Engineer: The target is bacterial 3-dehydroquinate dehydratase: MSEPVTDTTTRPRRILVLNGPNLDILGRRDPAQYGTVTLAELEAIVHTEAAVHELEADFRQTNREGELVEWLHEALDDFVAVVINPAAYAHTSIALHDAVEALSVPVVEVHLSNTWKREPFRHVDHVATAATAVIAGAGADGYRLAVAHVASLVADPTD

The starting minibinder is: GNVELRMYRAGDQYSIRIERDGKVYIFAFDLKTRKLYRIKDPEIKRKLEEAVELAEKDPEKNKKILNEIVDLILKKR

This is the structural model for those sequences.
């Protein structure tokens, strides 16, 4: 007997995982600040953790603020949750704040570093004020923790 | 039919995404503990373990095993 929750005749629920500017060059940046992790390694972490929870992750990166806004709009209808590392735009973007605020699904913001230990201009975070939760300073494991957290927020009661 | 496969590894943990005929099947497997999350069927587990071991060694045999996994899921519902 297959279990009803493991019925694979339909598409798994989807989560959106967004990555802002300069994350495409992780591994080539200052290792004291960002370690040696690459975006491909973050993607693998995300997909493996999402699979534990029967979620399909859609993992994307862009350097363009407007594209992040448009991708967040997709979460109005097409995803059950969002994980976002807005990178620099966390500290500057009212547009991202407003896009996140418009969503009815959980949004977890993630940062590799603890931004409050960095430059003063990183201490203001406009995405954090609209997000469901923030995970900062856990390095690459922060992505796993963020995926686990959105999975718990969207879990069916019988899970 | 046509099968599309994506596999990802983080440490000892794999995710396996199989797409066939517009349907998606997702599995999580821990290589060290050999735990298959949310799937209890021992035949599917053995085939997934074999697919993980063959992923880089023999892509054509891997693809055949992935199709057999989907066939088993559809048969057992």
């Amino acid at each position: 007997m297959s279990e009803p929750v493991t019925d694979t005749t339909t598409r798994p629920r989807r989560i959106l995982v967004l990555n802002g500017p300069n994350l495409d060059i992780l591994g080539r940046r200052d290792p004291a600040q960002y370690g040696t992790v690459t975006l491909a390694e973050l993607e693998a972490i995300v997909h493996t953790e999402a699979a534990v929870h029967e979620l399909e992750a859609d993992f994307r990166q862009t350097n363009r603020e407007g594209e992040l806004v448009e991708w967040l709009h997709e979460a109005l209808d097409d995803f059950v949750a969002v994980v976002i590392n807005p990178a620099a735009y966390a500290h500057t973007s009212i547009a991202l704040h407003d896009a996140v605020e418009a969503l009815s699904v959980p949004v977890v913001e993630v940062h590799l570093s603890n931004t409050w230990k960095r430059e003063p201009f990183r201490h203001v975070d406009h995405v954090a004020t609209a997000a469901t939760a923030v995970i900062a300073g856990a390095g690459a494991d922060g992505y796993r923790l963020a995926v686990a957290h959105v999975a718990s927020l969207v879990a069916d009661p019988t899970d | 039919g046509n099968v599309e496969l994506r596999m990802y590894r983080a440490g000892d943990q794999y995710s396996i995404r199989i797409e066939r005929d517009g349907k998606v099947y997702i599995f999580a497997f821990d290589l060290k503990t050999r735990k298959l999350y949310r799937i209890k069927d021992p035949e599917i587990k053995r085939k997934l373990e074999e697919a993980v071991e063959l992923a880089e060694k023999d892509p054509e045999k891997n693809k055949k095993i992935l199709n057999e996994i989907v066939d088993l899921i559809l048969k057992k519902r």

Analyst: All structures and outcomes here come from a prediction model, and real binding may differ.

Engineer: Does p.Arg17Glu + p.Ile26Val + p.Lys76Glu weaken or strengthen the binder's association with the target?

Analyst: It is predicted to weaken it, leaving no reliable pose. In the starting binder, strand residue Arg17 forms a salt bridge with target Glu56, which glutamate would probably repel. Ile26 rests against target Pro12, Ala51 and Glu56, where valine offers less bulk. Helical Lys76 has no steady contact.

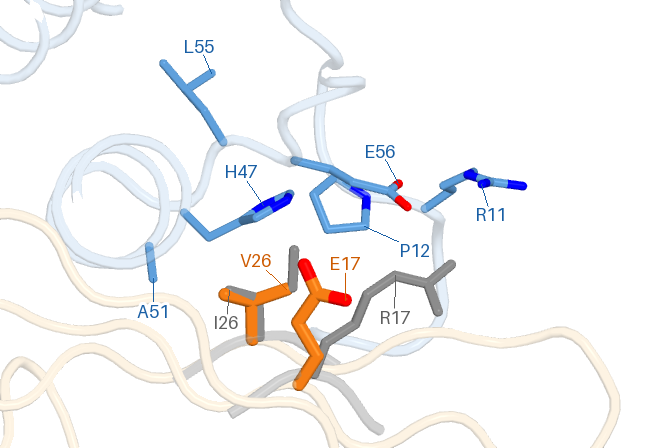
Binder p.Ile26Val + p.Arg17Glu, overlaid on the earlier pose near target Pro12, Ala51 and Glu56, with old side chains gray, new ones orange and target residues blue. Here and below, any dashes link polar atoms that lie close in one sampled model; the text counts only contacts that most of the models share.

Engineer: Does p.Lys23Tyr + p.Ile73Ser + p.Arg77Leu make it a weaker binder?

Analyst: Yes, weaker than the start in the prediction, with no dependable placement. Binder Lys23 and Arg77 have no steady contacts to lose, and helical Ile73 only grazes target Thr8, so the contacts do not explain this.

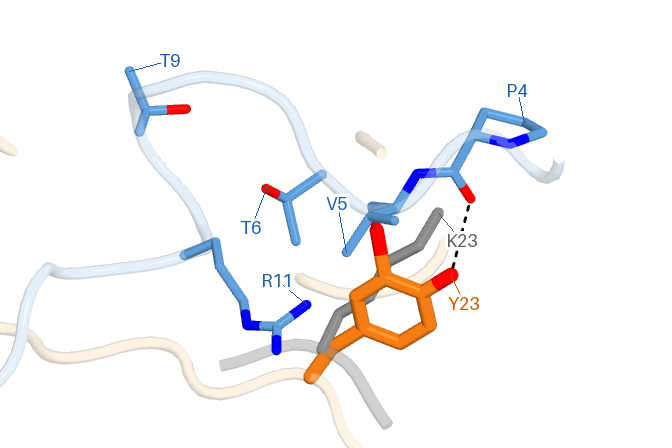
Binder p.Lys23Tyr near target Thr6, Thr9 and Arg11.

Engineer: Does p.Tyr8Phe + p.Arg17Gln + p.Arg38Leu make the binder stick better?

Analyst: No, predicted binding is worse and the pose uncertain, so the start stays. Binder Tyr8, lying against target Glu43, Ala44 and His47, loses its hydroxyl. Binder Arg17 and loop residue Arg38 lose the charges that pair with target Glu56 and Glu54. Removing those salt bridges is a plausible cause.

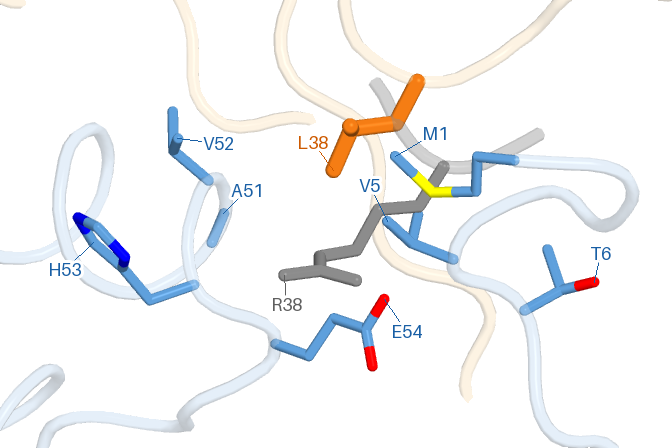
Binder p.Arg38Leu near target Val52, His53 and Glu54.

Engineer: Does p.Gln13Arg + p.Arg38His weaken or strengthen the association?

Analyst: It strengthens the modelled association, giving the best design so far. Binder Gln13, on the second strand, only brushes target Thr48 and Val52; arginine packs against both and forms a salt bridge with target Glu49. Binder His38 gives up the bridge to target Glu54, but hydrogen-bonds to the target backbone at Ala51 as well as Val52. Either substitution could supply the gain.

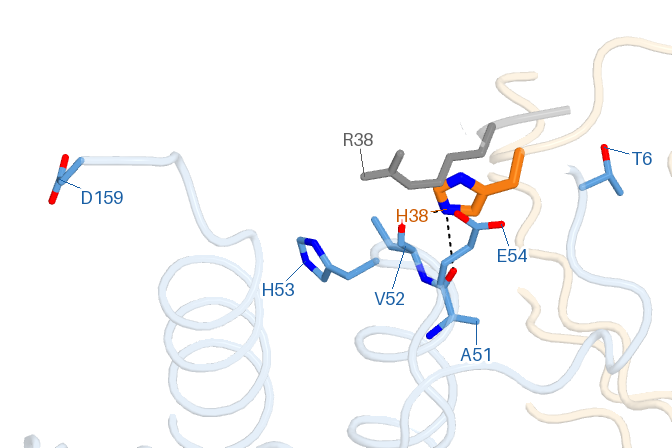
Binder p.Arg38His near target Ala51, Val52 and Glu54.

Engineer: Is the binder weaker with p.Leu48Met added?

Analyst: Not weaker; stronger, in fact, by the prediction, so it is kept. Neither residue at this spot in the binder's first helix steadily touches the target. Binder His38 even loses its hydrogen bond to target Ala51 and its packing against Val52. The contacts leave the gain unexplained.

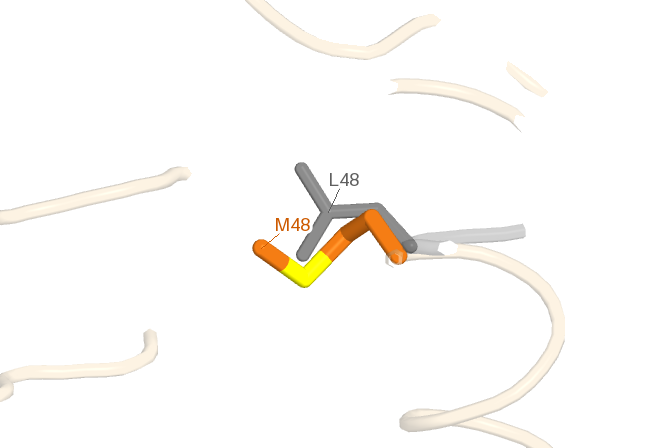
Binder p.Leu48Met, with no target residue close enough to draw.

Engineer: Does p.Tyr25Ser + p.His38Tyr help it stick?

Analyst: No, it makes predicted binding much worse, with no trustworthy pose. Binder Tyr25, on the third strand, leans on target Thr10, which serine may not reach. A larger ring at binder position 38 may also disrupt the hydrogen bond to target Val52's backbone.

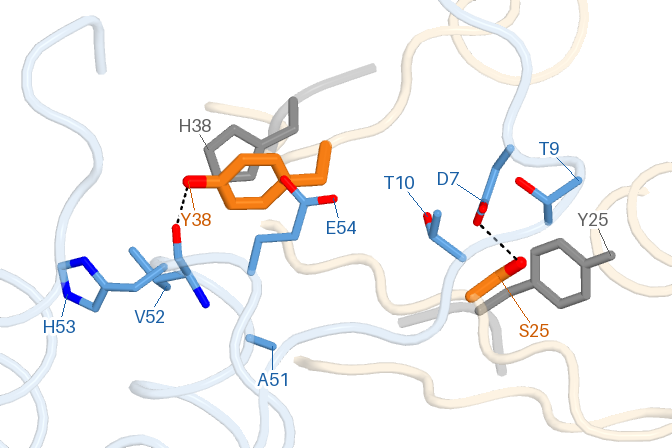
Binder p.His38Tyr + p.Tyr25Ser near target Thr10, Val52 and Glu54.

Engineer: Does p.Arg13Leu + p.Ala28Trp + p.Tyr37Leu weaken or strengthen the association?

Analyst: It is expected to weaken it greatly, and no clear pose emerges. Leucine cannot replace binder Arg13's salt bridge to target Glu49. Binder Ala28, on the third strand, sits against target Ala51 and Val52, probably too closely to admit tryptophan. The binder's loop also loses the Tyr37 ring that covers target Val52.

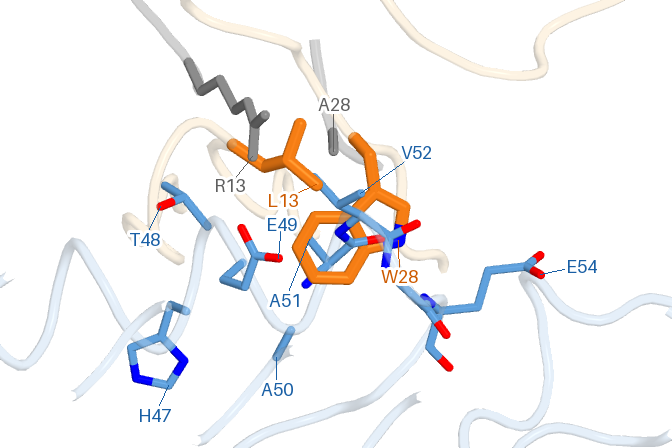
Binder p.Ala28Trp + p.Arg13Leu, overlaid on the earlier pose near target Glu49, Ala51 and Val52.

Engineer: Does p.Ser15Ala + p.His38Arg make it a weaker binder?

Analyst: No, a stronger one in the model, and both carry forward. Binder Ser15, on the second strand, packs against target Thr48; alanine meets His47 too, suggesting that a small nonpolar group suits this helix face. Binder Arg38 restores the salt bridge to target Glu54 and hydrogen-bonds to the Ala51 and Val52 backbone. Binder Ala10 also gains contact with target Ala44.

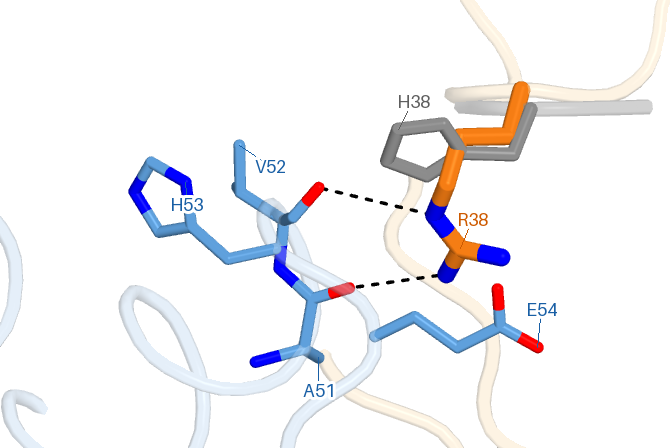
Binder p.His38Arg near target Ala51, Val52 and Glu54.

Engineer: Does it stick better with p.Val24Ile + p.Leu74Glu?

Analyst: Yes, predicted binding improves, making this the best design so far. The pose shifts. Binder Val24 lies against target Arg11 and Pro12; isoleucine keeps Pro12, and its backbone hydrogen-bonds to that of target Thr10. Binder Glu74 grazes Thr10, where leucine had no steady contact. Binder Arg17 is no longer close to target Arg11, which may relieve repulsion.

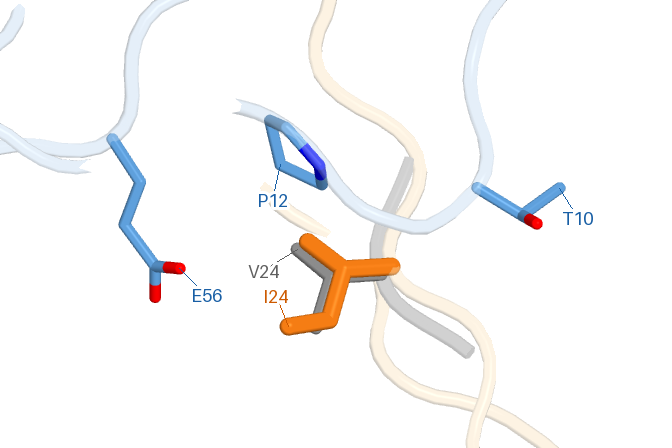
Binder p.Val24Ile near target Thr10 and Pro12, with the old binder overlaid on the new pose.

Engineer: Does p.Ile73Glu weaken or strengthen the association?

Analyst: It weakens it in the prediction and is dropped. Binder Ile73 brushes target Thr6 and Thr8, while glutamate has no steady contact. The pose moves, bringing binder Arg17 near target Arg11 again. That repulsion may matter, or the binder's own helix may need a nonpolar residue here.

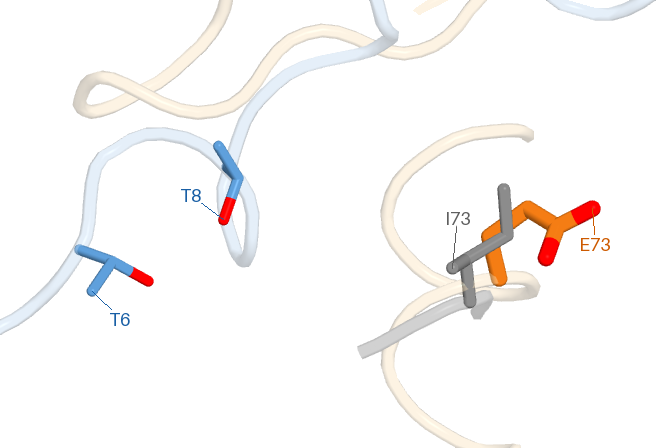
Binder p.Ile73Glu near target Thr6 and Thr8.

Engineer: Is the binder weaker with p.Arg9Glu + p.Arg38Met?

Analyst: Yes, far weaker as modelled, with a shifted pose. Binder position 9, on the first strand, only skims target Ala44 and Thr48 either way. Binder Met38 still packs against target Glu54 but cannot form arginine's salt bridge. That loss may contribute, as may adding negative charge near an acidic target surface.

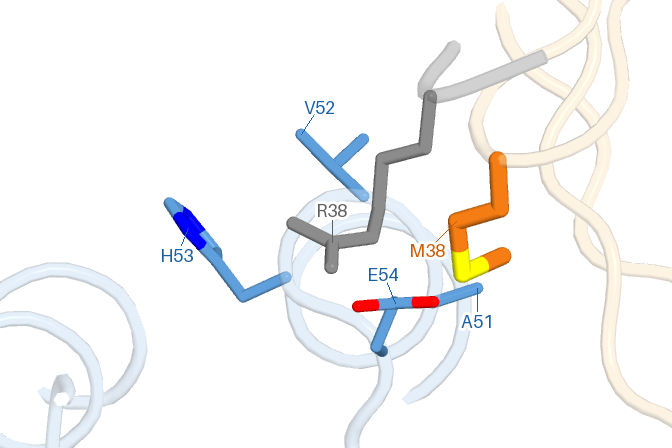
Binder p.Arg38Met near target Val52 and Glu54.

Engineer: Does p.Ile26Met + p.Tyr37Val + p.Arg77Asn make it stick better?

Analyst: No, expected binding is much worse. Binder Met26 keeps isoleucine's contacts with target Pro12, Ala51 and Glu56. However, binder Val37 hardly reaches target Val52, which tyrosine covers. Binder Arg77's hydrogen bond to target Thr8's backbone also disappears, with asparagine merely grazing Thr9. These losses are likely contributors.

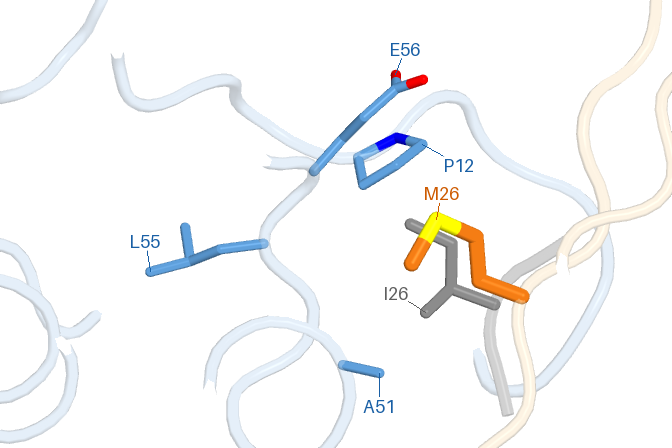
Binder p.Ile26Met near target Pro12, Ala51 and Glu56.

Engineer: Does p.Tyr14Arg + p.Ala28Phe weaken or strengthen the association?

Analyst: It sharply weakens the predicted association, and the binder finds no convincing position. Binder Tyr14 only brushes target Thr48, though it could support the binder's fold. At binder position 28, phenylalanine probably crowds target Ala51 and Val52, as tryptophan might.

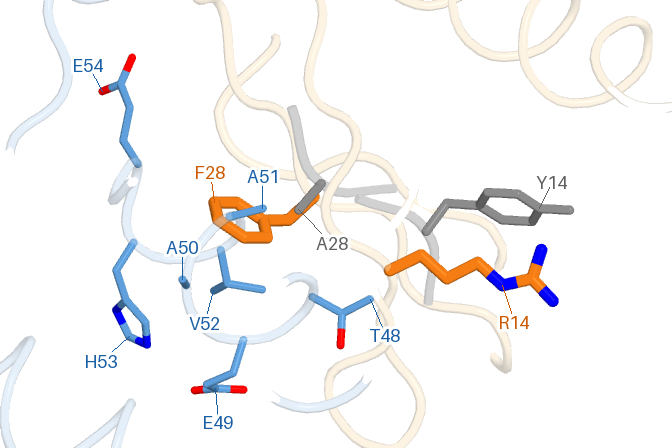
Binder p.Ala28Phe + p.Tyr14Arg, overlaid on the earlier pose near target Thr48, Ala51 and Val52.

Engineer: Does p.Ala15Gly + p.Ile26Ala make it a weaker binder?

Analyst: Yes, much weaker by the prediction, with the pose unresolved. Glycine removes the binder methyl that meets target His47 and Thr48, and may loosen the strand. Alanine removes most of the side chain that fits against target Pro12, Ala51 and Glu56. Both probably leave gaps.

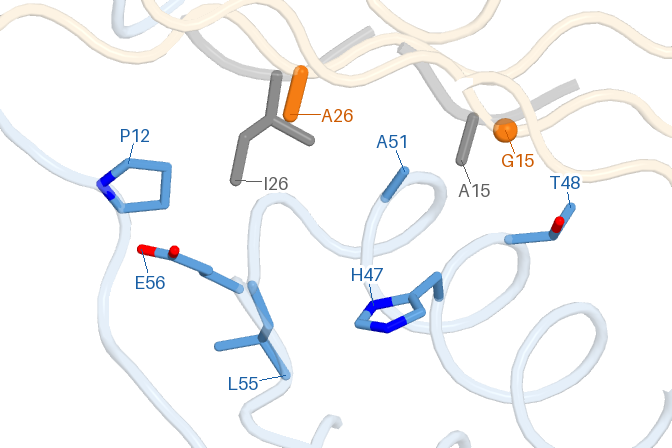
Binder p.Ile26Ala + p.Ala15Gly near target Pro12, His47, Thr48 and Ala51.

Engineer: Does p.Ala15Ile + p.Arg38Gly help it stick?

Analyst: No, modelled binding is far worse, without a reliable pose. Isoleucine may be too large for the space binder Ala15 occupies against target His47 and Thr48. Glycine eliminates binder Arg38's packing and salt bridge with target Glu54. Their effects cannot be separated.

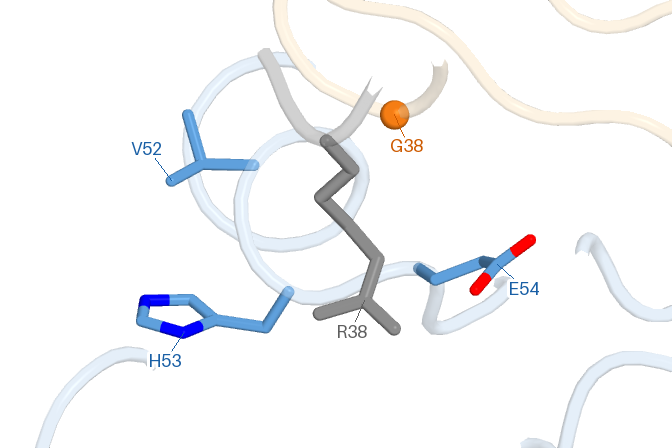
Binder p.Arg38Gly, overlaid on the earlier pose near target Val52, His53 and Glu54.

Engineer: Does p.Val3Met + p.Leu31Ala + p.Ile73Val weaken or strengthen the association?

Analyst: It is predicted to strengthen it, and all three stay. Binder loop positions 3 and 31 have no steady contact before or after. Binder Val73 loses the light touch on target Thr6 and Thr8, so that touch seems dispensable. Elsewhere, binder Arg17 gains packing on target Glu56, binder Tyr8 leaves target Ala44, and binder Arg13 leaves target Val52 and nears target Arg144. These mixed changes offer no clear explanation.

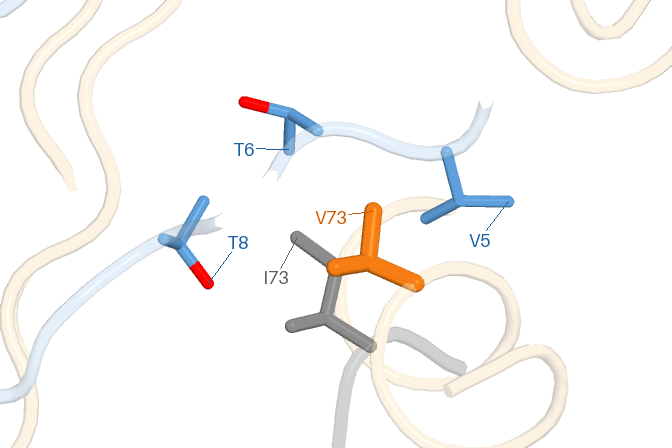
Binder p.Ile73Val near target Val5, Thr6 and Thr8.

Engineer: Is the binder weaker with p.Ala10Val + p.Ala28Leu?

Analyst: Yes, far weaker in the model. Binder Val10 keeps alanine's contacts with target Ala44 and Ile45 but loses Thr48, while binder Leu28 still meets target Ala51 and Val52. Binder Tyr8 gains packing and a hydrogen bond to target His47, but binder Ala15 loses that histidine, and binder Arg13 loses its bridge to target Glu49. The extra bulk may prop the sheet away from the target helix.

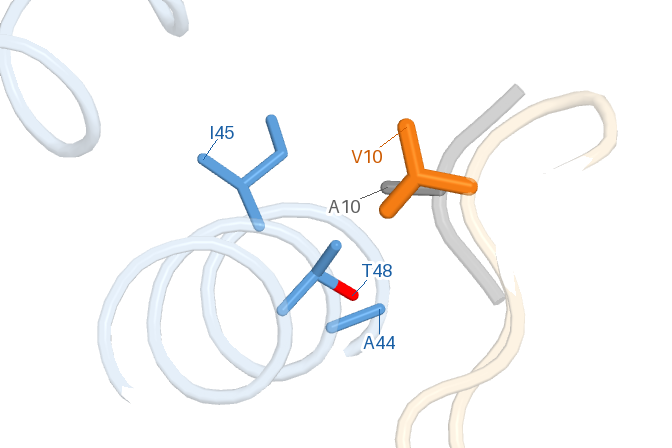
Binder p.Ala10Val near target Ala44, Ile45 and Thr48.

Engineer: Which design is best overall?

Analyst: The one reached with p.Val3Met + p.Leu31Ala + p.Ile73Val. It is predicted to bind far better than the start, with a confidently modelled interface. It also carries p.Gln13Arg + p.Ser15Ala + p.Val24Ile + p.Leu48Met + p.Leu74Glu, and position 38 is arginine again.

Its sequence is: GNMELRMYRAGDRYAIRIERDGKIYIFAFDAKTRKLYRIKDPEIKRKMEEAVELAEKDPEKNKKILNEIVDLVEKKR

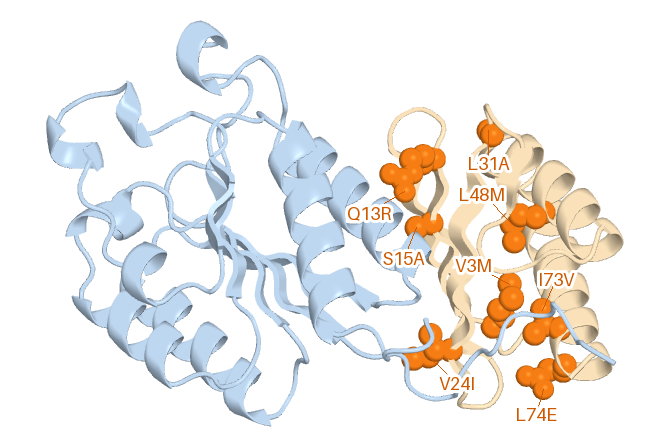
The final complex, with the target pale blue, the binder pale orange and side chains that differ from the start as orange spheres.

Engineer: What does this target want from a binder?

Analyst: The predictions favor a sheet lying close against the target helix from Ala44 to Val52, with small side chains at binder positions 10, 15 and 28, ideally alanine. Larger residues flank them: binder Tyr8 on target His47, Tyr37 on target Val52, and Ile24 and Ile26 on target Pro12.

They also favor binder arginines at 13, 17 and 38, pairing with target Glu49, Glu56 and Glu54 respectively. Position 38 also hydrogen-bonds to the target backbone at Ala51 and Val52, and histidine appears tolerable there.

They disfavor enlarging those alanines, glycine at binder position 15, shrinking Ile26 or Tyr37, replacing those arginines with nonpolar or acidic residues, and glutamate at binder position 73. Only that last effect is isolated; the others are inferred from combined substitutions.